Designing a minibinder against an ACT domain-containing protein

The starting design was a largely helical minibinder of 71 residues, and it could not be placed on its target with any confidence. That target was an ACT domain-containing protein from the Terrabacteria group. Nothing here was measured in an experiment: the structures and the binding effects were all computed.

The target sequence was: MLIKQLSVFIENKEGRLKDVTQVLRKHNINIASFSLADTAEYGMLRMIVSDPDKGRQVLKEEGFSVKLTDVIAVKISQQPGTLNEVLNIIFEAGLSIEYMYTLATTGRDTSIIMKASDLNCALEELKRNGYEVCSAKEAYEINNIANK

The starting binder was: MTLAEFFRSPEFRRDFDRDYAEFRRLFPSVDERIARSIVTNFDGNRALARLLGEPDDDVVQQFLLIFRLLQ

Predicted complex (target, then binder):
């Protein structure tokens, strides 16, 4: 199942990163995970939040350039090499990964956000190899608790 | 300062070059685009924590987890 990432373009407004978190907090939208990305001409804040549709709406109303991006969240065990196994499955299927970052950890598992060249194909290949992905509900309800 | 100006700053570029070189030394077989993504995410999220006045302990722990998972 594909989940929705908030993608917020922050190119023309100094200090706007703090404003993004304040707007989301004001509207009771929790941030489960975020990733700061560099593009050639501007920065992008990528976020998994508790209500992506509402988050896009309220940020757009505050003047931010924002969109929803489809991604997958792969559940992997916290054993050495498990991420490398996932990457190999995707590469052997002829796919590439544009970016990845940690979503959260739950018990002995962690979830990794991935944007692949073909998300539906990546999803099917991962499932065929015994990996699970987060549902949208699971992803949006995850508490971002540090793995100790 | 805009986020784009931050990513072009000498400070960020110096940190990224150092951290990327170290990452490539530790994980030479990881695809170059993935390696750049991991290091950019780490350096960027630490910078974000600093801008928000928050400690970066969770960012460091997430980065160490990625190292373990890539072995």
């Amino acid at each position: 199942m594909l989940i929705k990432q908030l993608s917020v373009f922050i190119e023309n407004k100094e200090g706007r990163l703090k404003d993004v978190t304040q707007v989301l907090r004001k509207h009771n939208i929790n941030i489960a995970s975020f990733s700061l990305a560099d593009t050639a001409e501007y920065g992008m804040l990528r976020m998994i939040v508790s209500d992506p549709d509402k988050g896009r709406q309220v940020l757009k109303e505050e003047g931010f350039s924002v969109k929803l991006t489809d991604v997958i969240a792969v559940k992997i065990s916290q054993q050495p090499g498990t991420l490398n196994e996932v990457l190999n499955i995707i590469f052997e299927a002829g796919l590439s990964i544009e970016y990845m970052y940690t979503l959260a950890t739950t018990g002995r598992d962690t979830s990794i956000i991935m944007k692949a060249s073909d998300l539906n194909c990546a999803l099917e290949e991962l499932k065929r190899n015994g990996y699970e992905v987060c549902s949208a509900k699971e992803a949006y309800e995850i508490n971002n608790i540090a793995n100790k | 300062m805009t986020l784009a100006e931050f990513f072009r700053s000498p400070e960020f570029r110096r940190d990224f070059d150092r951290d990327y070189a170290e990452f490539r030394r530790l994980f030479p077989s990881v695809d170059e685009r993935i390696a750049r993504s991991i290091v950019t995410n780490f350096d960027g999220n630490r910078a974000l924590a600093r801008l928000l006045g928050e400690p970066d302990d969770d960012v460091v722990q997430q980065f160490l987890l990625i190292f373990r998972l890539l072995q």

Round one made the edits Leu3→Val/Ala4→Val/Thr40→Gln, and the predicted effect was positive. The binder now had a definite placement. In its first helix, Val3 lay against target Ile10 and Leu17, and Val4 against target Asn12 and Tyr42, while Gln40 in the third helix met target Ala37. Compact nonpolar side chains may have suited the surface under the first helix, though no single edit could take the credit. This design became the baseline, the best so far and the one on which further edits were made.

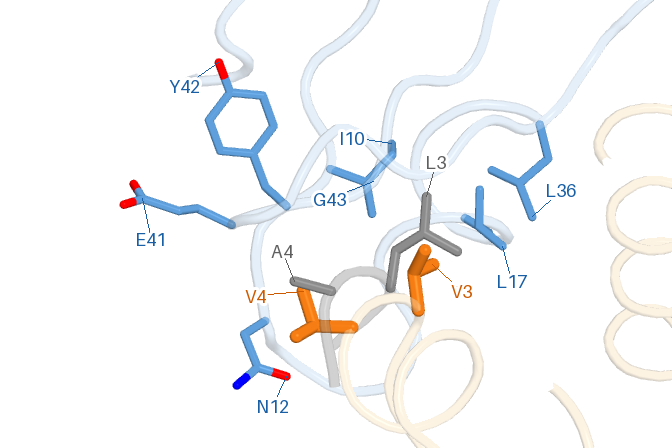
Leu3→Val/Ala4→Val is shown with old side chains in gray, new ones in orange, and target residues, including Ile10, Asn12, Leu17 and Tyr42, in blue. Dashes in these pictures mark polar contacts in a single prediction; the description keeps to bonds found in a majority of the models.

With Ile34→Val/Asp58→Glu in round two, computed binding went up. Binder Ile34, in the third helix, had rested on a hydrophobic patch of target Leu87, Ile97 and Met100. Valine, one carbon smaller, kept these partners and added target Phe91, which suggested a better fit. Binder position 58, in the fourth helix, made no lasting contact with either acid in place. Both edits were carried forward.

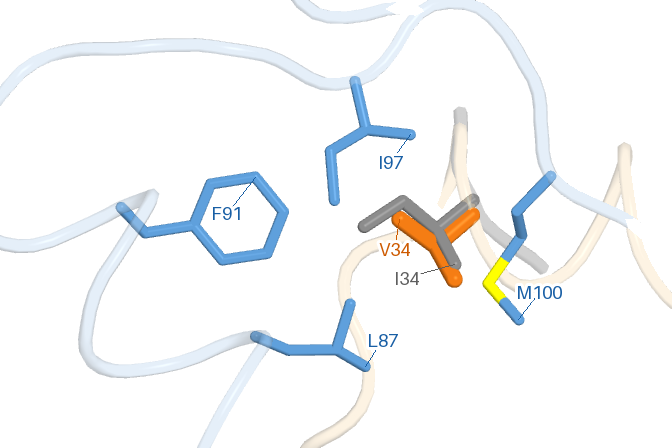
Ile34→Val is shown among target Leu87, Phe91, Ile97 and Met100.

Round three, Arg33→Leu/Leu51→Tyr, was inferior by the score. Both sites were in the binder's third helix. Arg33 had lain against the oppositely charged target Glu98, whereas leucine only grazed target Ile97. Tyr51 pressed more closely on target Leu17 than its predecessor and hydrogen-bonded to the backbone of target Gly15. Losing the charged pairing may have outweighed those gains, and the baseline stood.

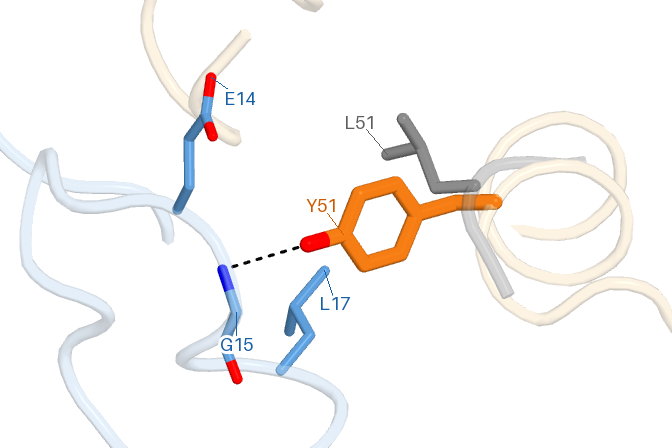
Leu51→Tyr appears beside target Glu14, Gly15 and Leu17.

In round four, Val30→Met/Glu54→Leu sent computed binding down. These binder loop residues were at the fringe of the interface: methionine gained a faint contact with target Leu87, and leucine gave up the glutamate's faint contact with target Lys148. Such small changes did not clearly explain the result. Neither edit was kept.

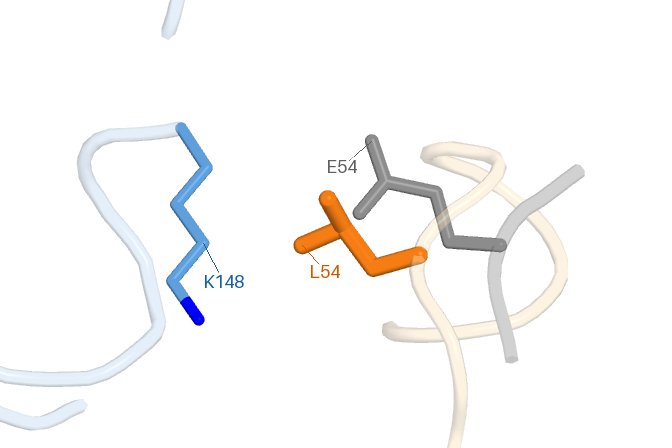
Glu54→Leu is drawn with target Lys148.

Round five tried Met1→His/Glu58→Ser, and the predicted effect was negative. At the binder's amino terminus, the backbone of Met1 had hydrogen-bonded to target Glu14, which histidine merely brushed. Ser58 remained out of steady contact, and binder Leu69 lost its packing against target Leu83. Loosening at both ends of the chain was a plausible cause, and the pair was dropped.

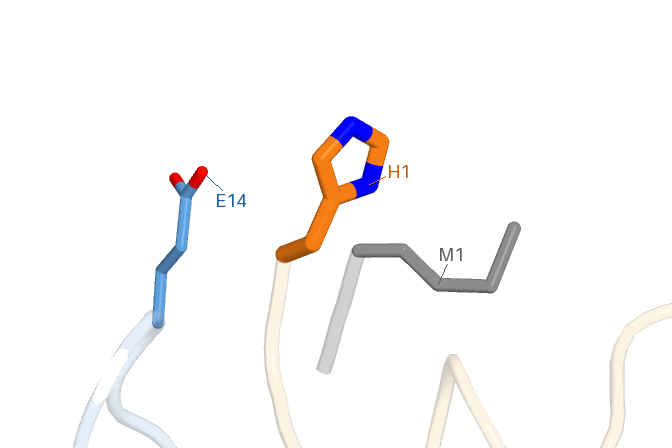
Met1→His is shown next to target Glu14.

For Phe7→His/Glu54→Asp/Leu65→Ile, in round six, computed binding went down sharply. In the baseline, Phe7 of the first helix covered the target strand at Leu36, Ala37 and Asp38, Leu65 of the fourth helix met target Gln78 and Thr110, and Glu54 just reached target Lys148. The variant could not be reliably placed and was discarded. A smaller, more polar ring may have covered that strand poorly, but the other edits could also have contributed.

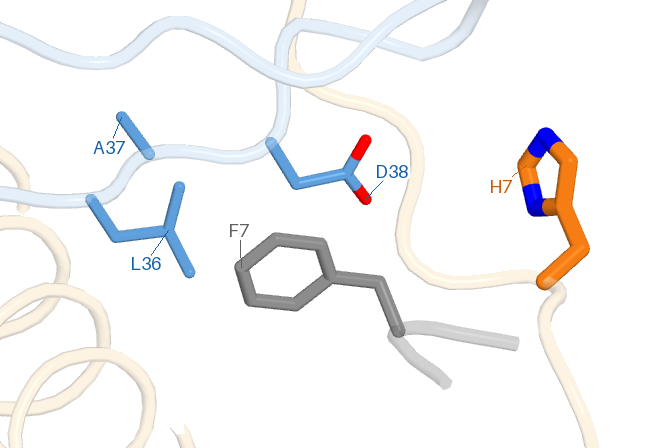
Phe7→His is shown by target Leu36, Ala37 and Asp38, with the variant laid onto the earlier design's pose.

Round seven brought Phe7→Arg/Val34→Tyr/Leu52→Tyr, which was far inferior by the score. Again no trustworthy arrangement emerged, so only the old contacts offered clues. Arginine put a charge where the binder's phenyl ring had covered the target strand. Bulky tyrosines replaced Val34, on the hydrophobic patch around target Leu87, and Leu52, a third-helix residue resting on target Lys18. Either charge or crowding could have spoiled the fit, and the baseline was retained.

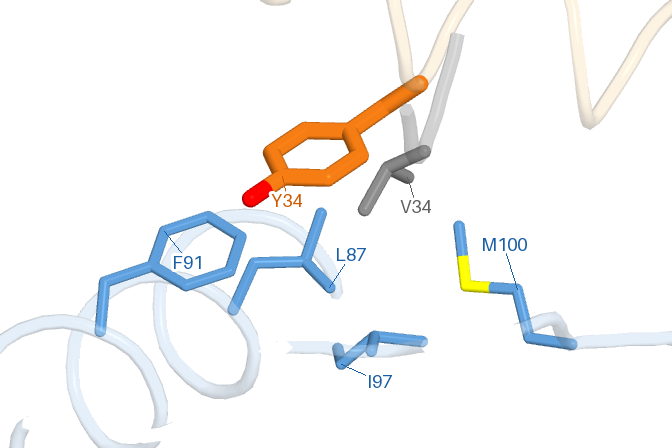
Val34→Tyr is drawn with target Leu87, Phe91, Ile97 and Met100.

The edits of round eight, Phe7→Trp/Glu58→Arg/Ile66→Glu, had a strongly negative predicted effect. The binder's position again became uncertain. Its Ile66, in the fourth helix, had leaned on target Leu83 and Thr102, and burying a glutamate there would probably have been costly. Tryptophan also enlarged the ring that had faced the target strand, while arginine reversed a charge with no steady partner. None of the three was adopted.

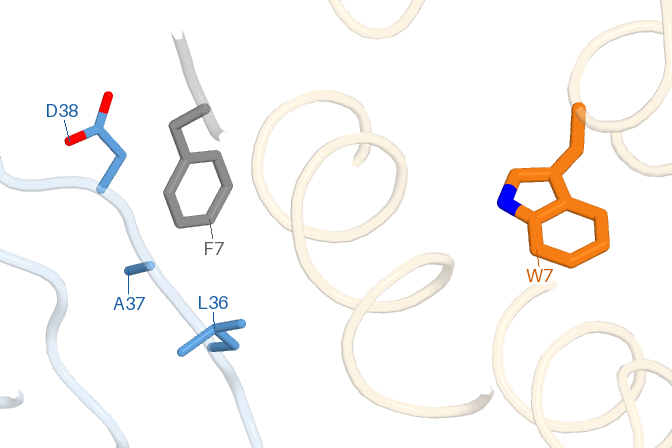
Phe7→Trp appears near target Leu36, Ala37 and Asp38, with the variant superimposed on the earlier design's pose.

The edits of round nine, Leu48→Ala/Arg68→Tyr, sent computed binding up by a wide margin. In the binder's third helix, Leu48 had contacted target Leu17 and Phe34, whereas alanine sat against target Phe34 and Leu36. In the fourth helix, Arg68 had only skimmed the target loop from Gln78 to Gly81, but tyrosine settled against its Gln79 and Pro80. Aromatic rings often stack well on proline, and the smaller alanine may have let its helix seat more closely.

Elsewhere, binder Leu52 gained target Leu17, binder Gln71 reached target Pro80, and the backbone of binder Leu70 hydrogen-bonded to target Asn84. In exchange, binder Val3 and Val34 left target Leu17 and Met100, respectively, and binder Gln62 lost a hydrogen bond to target Thr102. Both edits entered the baseline.

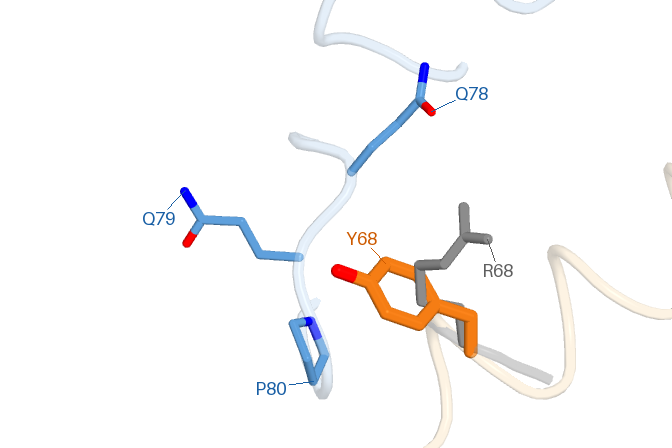
Arg68→Tyr is shown alongside target Gln78, Gln79 and Pro80.

Round ten, Glu54→Gly/Leu65→Phe, proved much inferior by the score. Binder Glu54 had by then been resting against target Lys148, and Leu65 against target Thr110, but the variant had no dependable placement. Glycine removed a charge and probably loosened the loop, and phenylalanine may have been too large for the leucine's space. The baseline did not change.

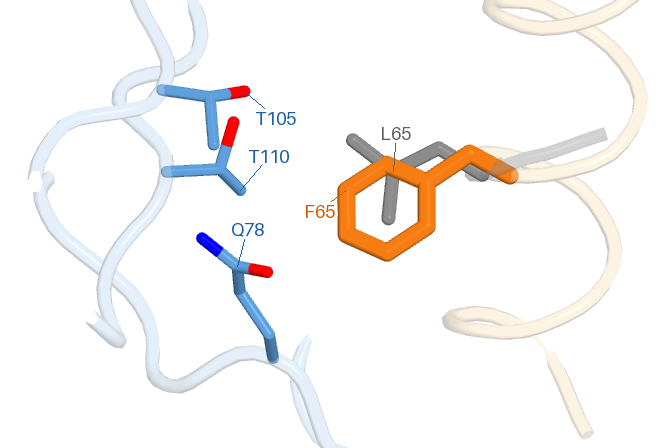
Leu65→Phe is drawn with target Gln78, Thr105 and Thr110.

In round eleven, the predicted effect of Glu5→Arg/Gln40→Phe/Asn45→Ser was large and negative. Binder position 5, in the first helix, grazed target Asn12 either way, and Phe40 kept target Ala37 while adding Asp38. The more telling change was in the third helix, where Asn45 had touched target Phe34 and hydrogen-bonded to the backbone of both that residue and Leu36. An amide can donate and accept hydrogen bonds along a strand edge, and the shorter serine hardly reached it. Binder Ala48 also lost its hold on that strand, and Glu54 left target Lys148. These losses seemed to outweigh contacts regained by binder Val3, Gln62 and Leu65, and the variant was set aside.

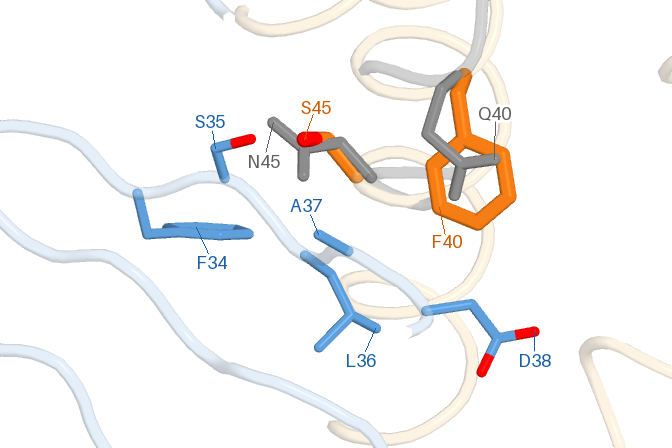
Gln40→Phe/Asn45→Ser is shown along target Phe34, Ser35, Leu36, Ala37 and Asp38.

Round twelve made the single edit Tyr68→Asn, and computed binding went down. Asparagine only brushed the target loop where tyrosine had lain against Gln79 and Pro80. Binder Gln71 lost that proline too, although binder Leu65 gained target Gln78. This isolated comparison supported a role for the aromatic ring, without showing how much of the gain in round nine it had supplied. Tyr68 stayed.

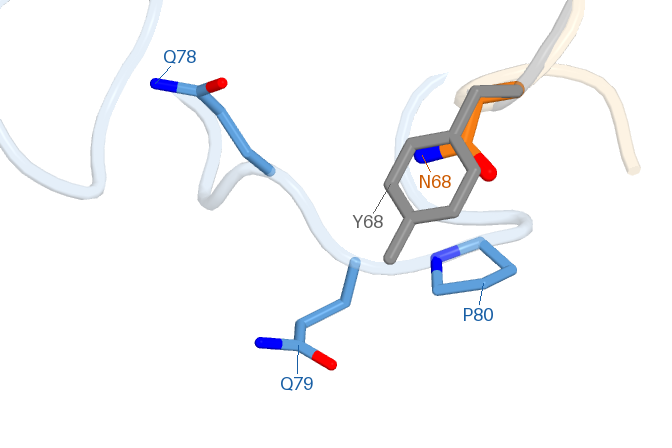
Tyr68→Asn appears beside target Gln78, Gln79 and Pro80.

Val34→Thr/Glu58→Asp/Leu69→Arg, in round thirteen, was far inferior by the score. Binder Leu69, in the fourth helix, had nestled among target Ile76, Gln78, Leu83 and Thr110, with backbone-to-backbone hydrogen bonds to target Gly81, Thr82 and Leu83. Of these, arginine retained only Gln78. The more polar Thr34 kept only target Phe91, and Asp58 lost a faint contact with target Ala146.

The whole binder shifted. Its Phe27 met target Leu83 and Asn84 and its Val4 backbone bonded to target Asn12, while its first few residues lost packing against target Ile10, Glu14 and Tyr42. Polar groups at two hydrophobic sites had probably displaced it, and the edits were not kept.

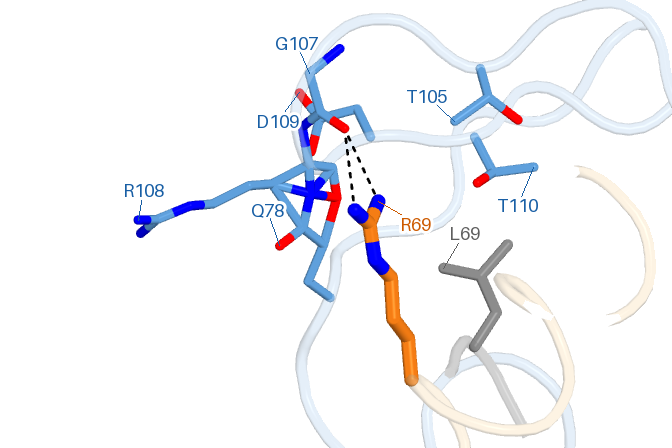
Leu69→Arg is shown with target Gln78, Thr105, Arg108, Asp109 and Thr110, with the old binder laid onto the new pose.

Round fourteen tried Ala47→Phe, which was superior by the score. Alanine, in the binder's third helix, had made no steady contact, and phenylalanine reached target Leu36 only lightly. However, binder Val34 regained target Met100 and binder Leu52 added target Thr21, while Glu54 left target Lys148 and Leu70 lost its hydrogen bond to target Asn84. The ring's own contact hardly explained the gain, which may have come from a subtle reseating of the helix. Phe47 joined the baseline.

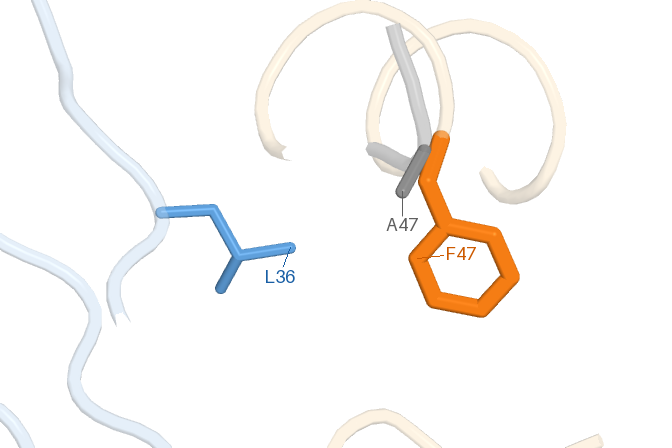
Ala47→Phe is drawn with target Leu36.

With Val4→Leu in round fifteen, computed binding stayed about the same. Both side chains lay against target Asn12 from the binder's first helix, and the extra carbon found no new partner. The baseline kept valine.

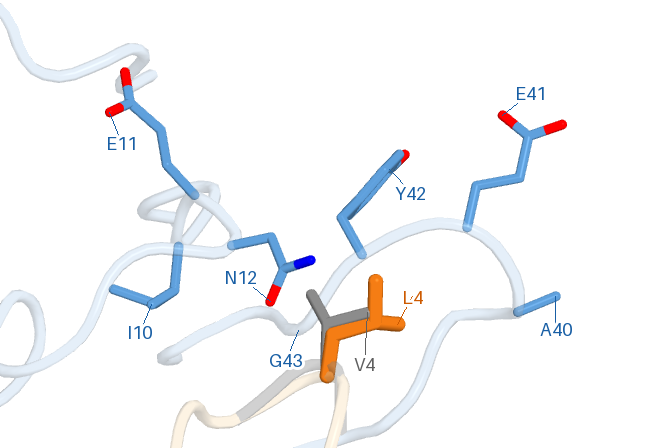
Val4→Leu is shown with target residues including Ile10, Asn12, Glu41 and Tyr42.

In round sixteen, the predicted effect of Arg33→Lys was essentially neutral. Lysine lay against target Glu98 just as arginine had, consistent with either long, positively charged side chain serving at this third-helix site. Arginine remained in place.

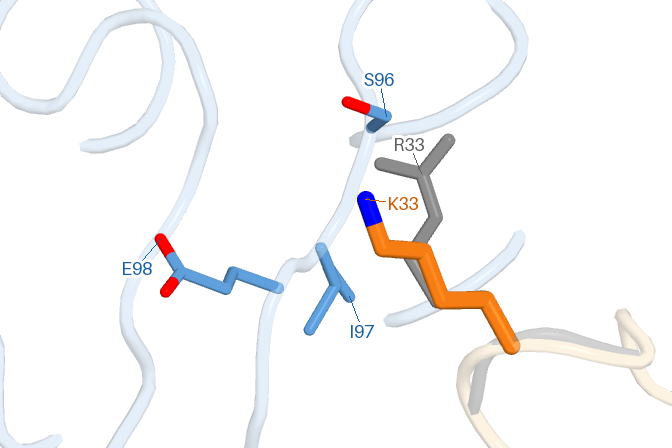
Arg33→Lys appears next to target Ser96, Ile97 and Glu98.

Round seventeen made the edit Leu69→Ala, and computed binding went down steeply. Alanine preserved the backbone hydrogen bonds to target Gly81, Thr82 and Leu83 and still touched that leucine, but no longer reached target Ile76 or Gln78. Binder Ile66 also traded target Leu83 for Thr102. The backbone bonds were apparently not enough without a side chain that filled the pocket, and Leu69 was retained.

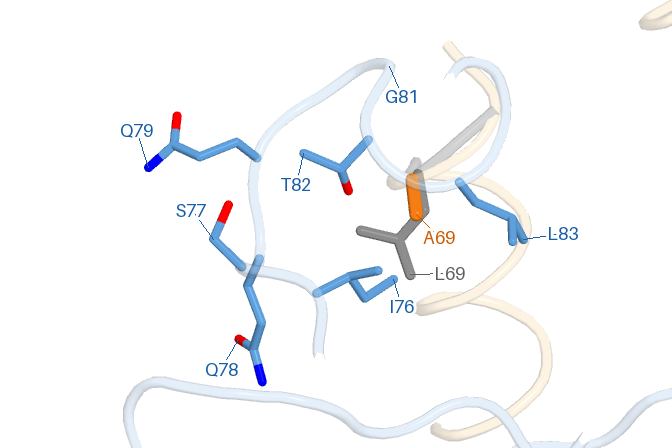
Leu69→Ala is shown among target residues including Ile76, Gln78, Gly81, Thr82 and Leu83.

The best design overall came from round fourteen. It carried Leu3→Val/Ala4→Val/Ile34→Val/Thr40→Gln/Ala47→Phe/Leu48→Ala/Asp58→Glu/Arg68→Tyr, had a confidently predicted interface, and was far superior to the start by the score.

Its sequence was: MTVVEFFRSPEFRRDFDRDYAEFRRLFPSVDERVARSIVQNFDGNRFAARLLGEPDDEVVQQFLLIFYLLQ

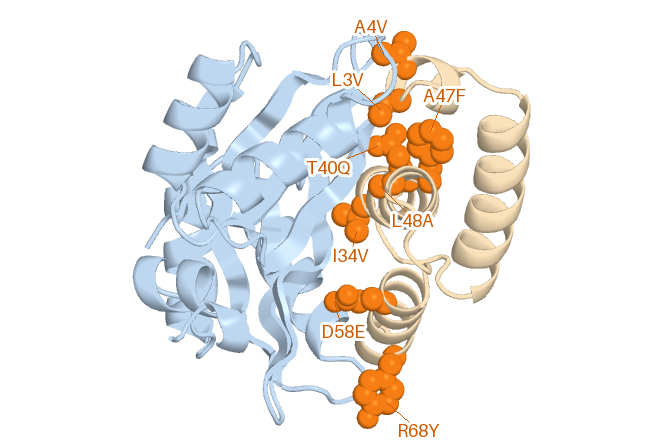
The whole final complex is shown with the target in pale blue, the binder in pale orange, and side chains that differ from the start as orange spheres.

So what did this target want from a binder? The predictions favored, most directly, leucine at binder position 69 to fill the pocket by target Ile76 and Leu83, tyrosine at 68 against target Pro80, and phenylalanine over alanine at 47. Evidence from combined edits was less certain, but pointed to a compact hydrophobic residue at binder position 34, asparagine at 45 to bond with the target's strand edge, a small residue at 48, and phenylalanine at 7 over the same strand. It also favored aliphatic side chains at binder positions 3, 4, 65 and 66, and a positive charge at 33 facing target Glu98. The changes to avoid, by these predictions, were trimming the binder's Leu69, Tyr68 or Asn45, putting polar or charged groups into the hydrophobic contacts, and probably placing large rings at binder positions 34 and 65.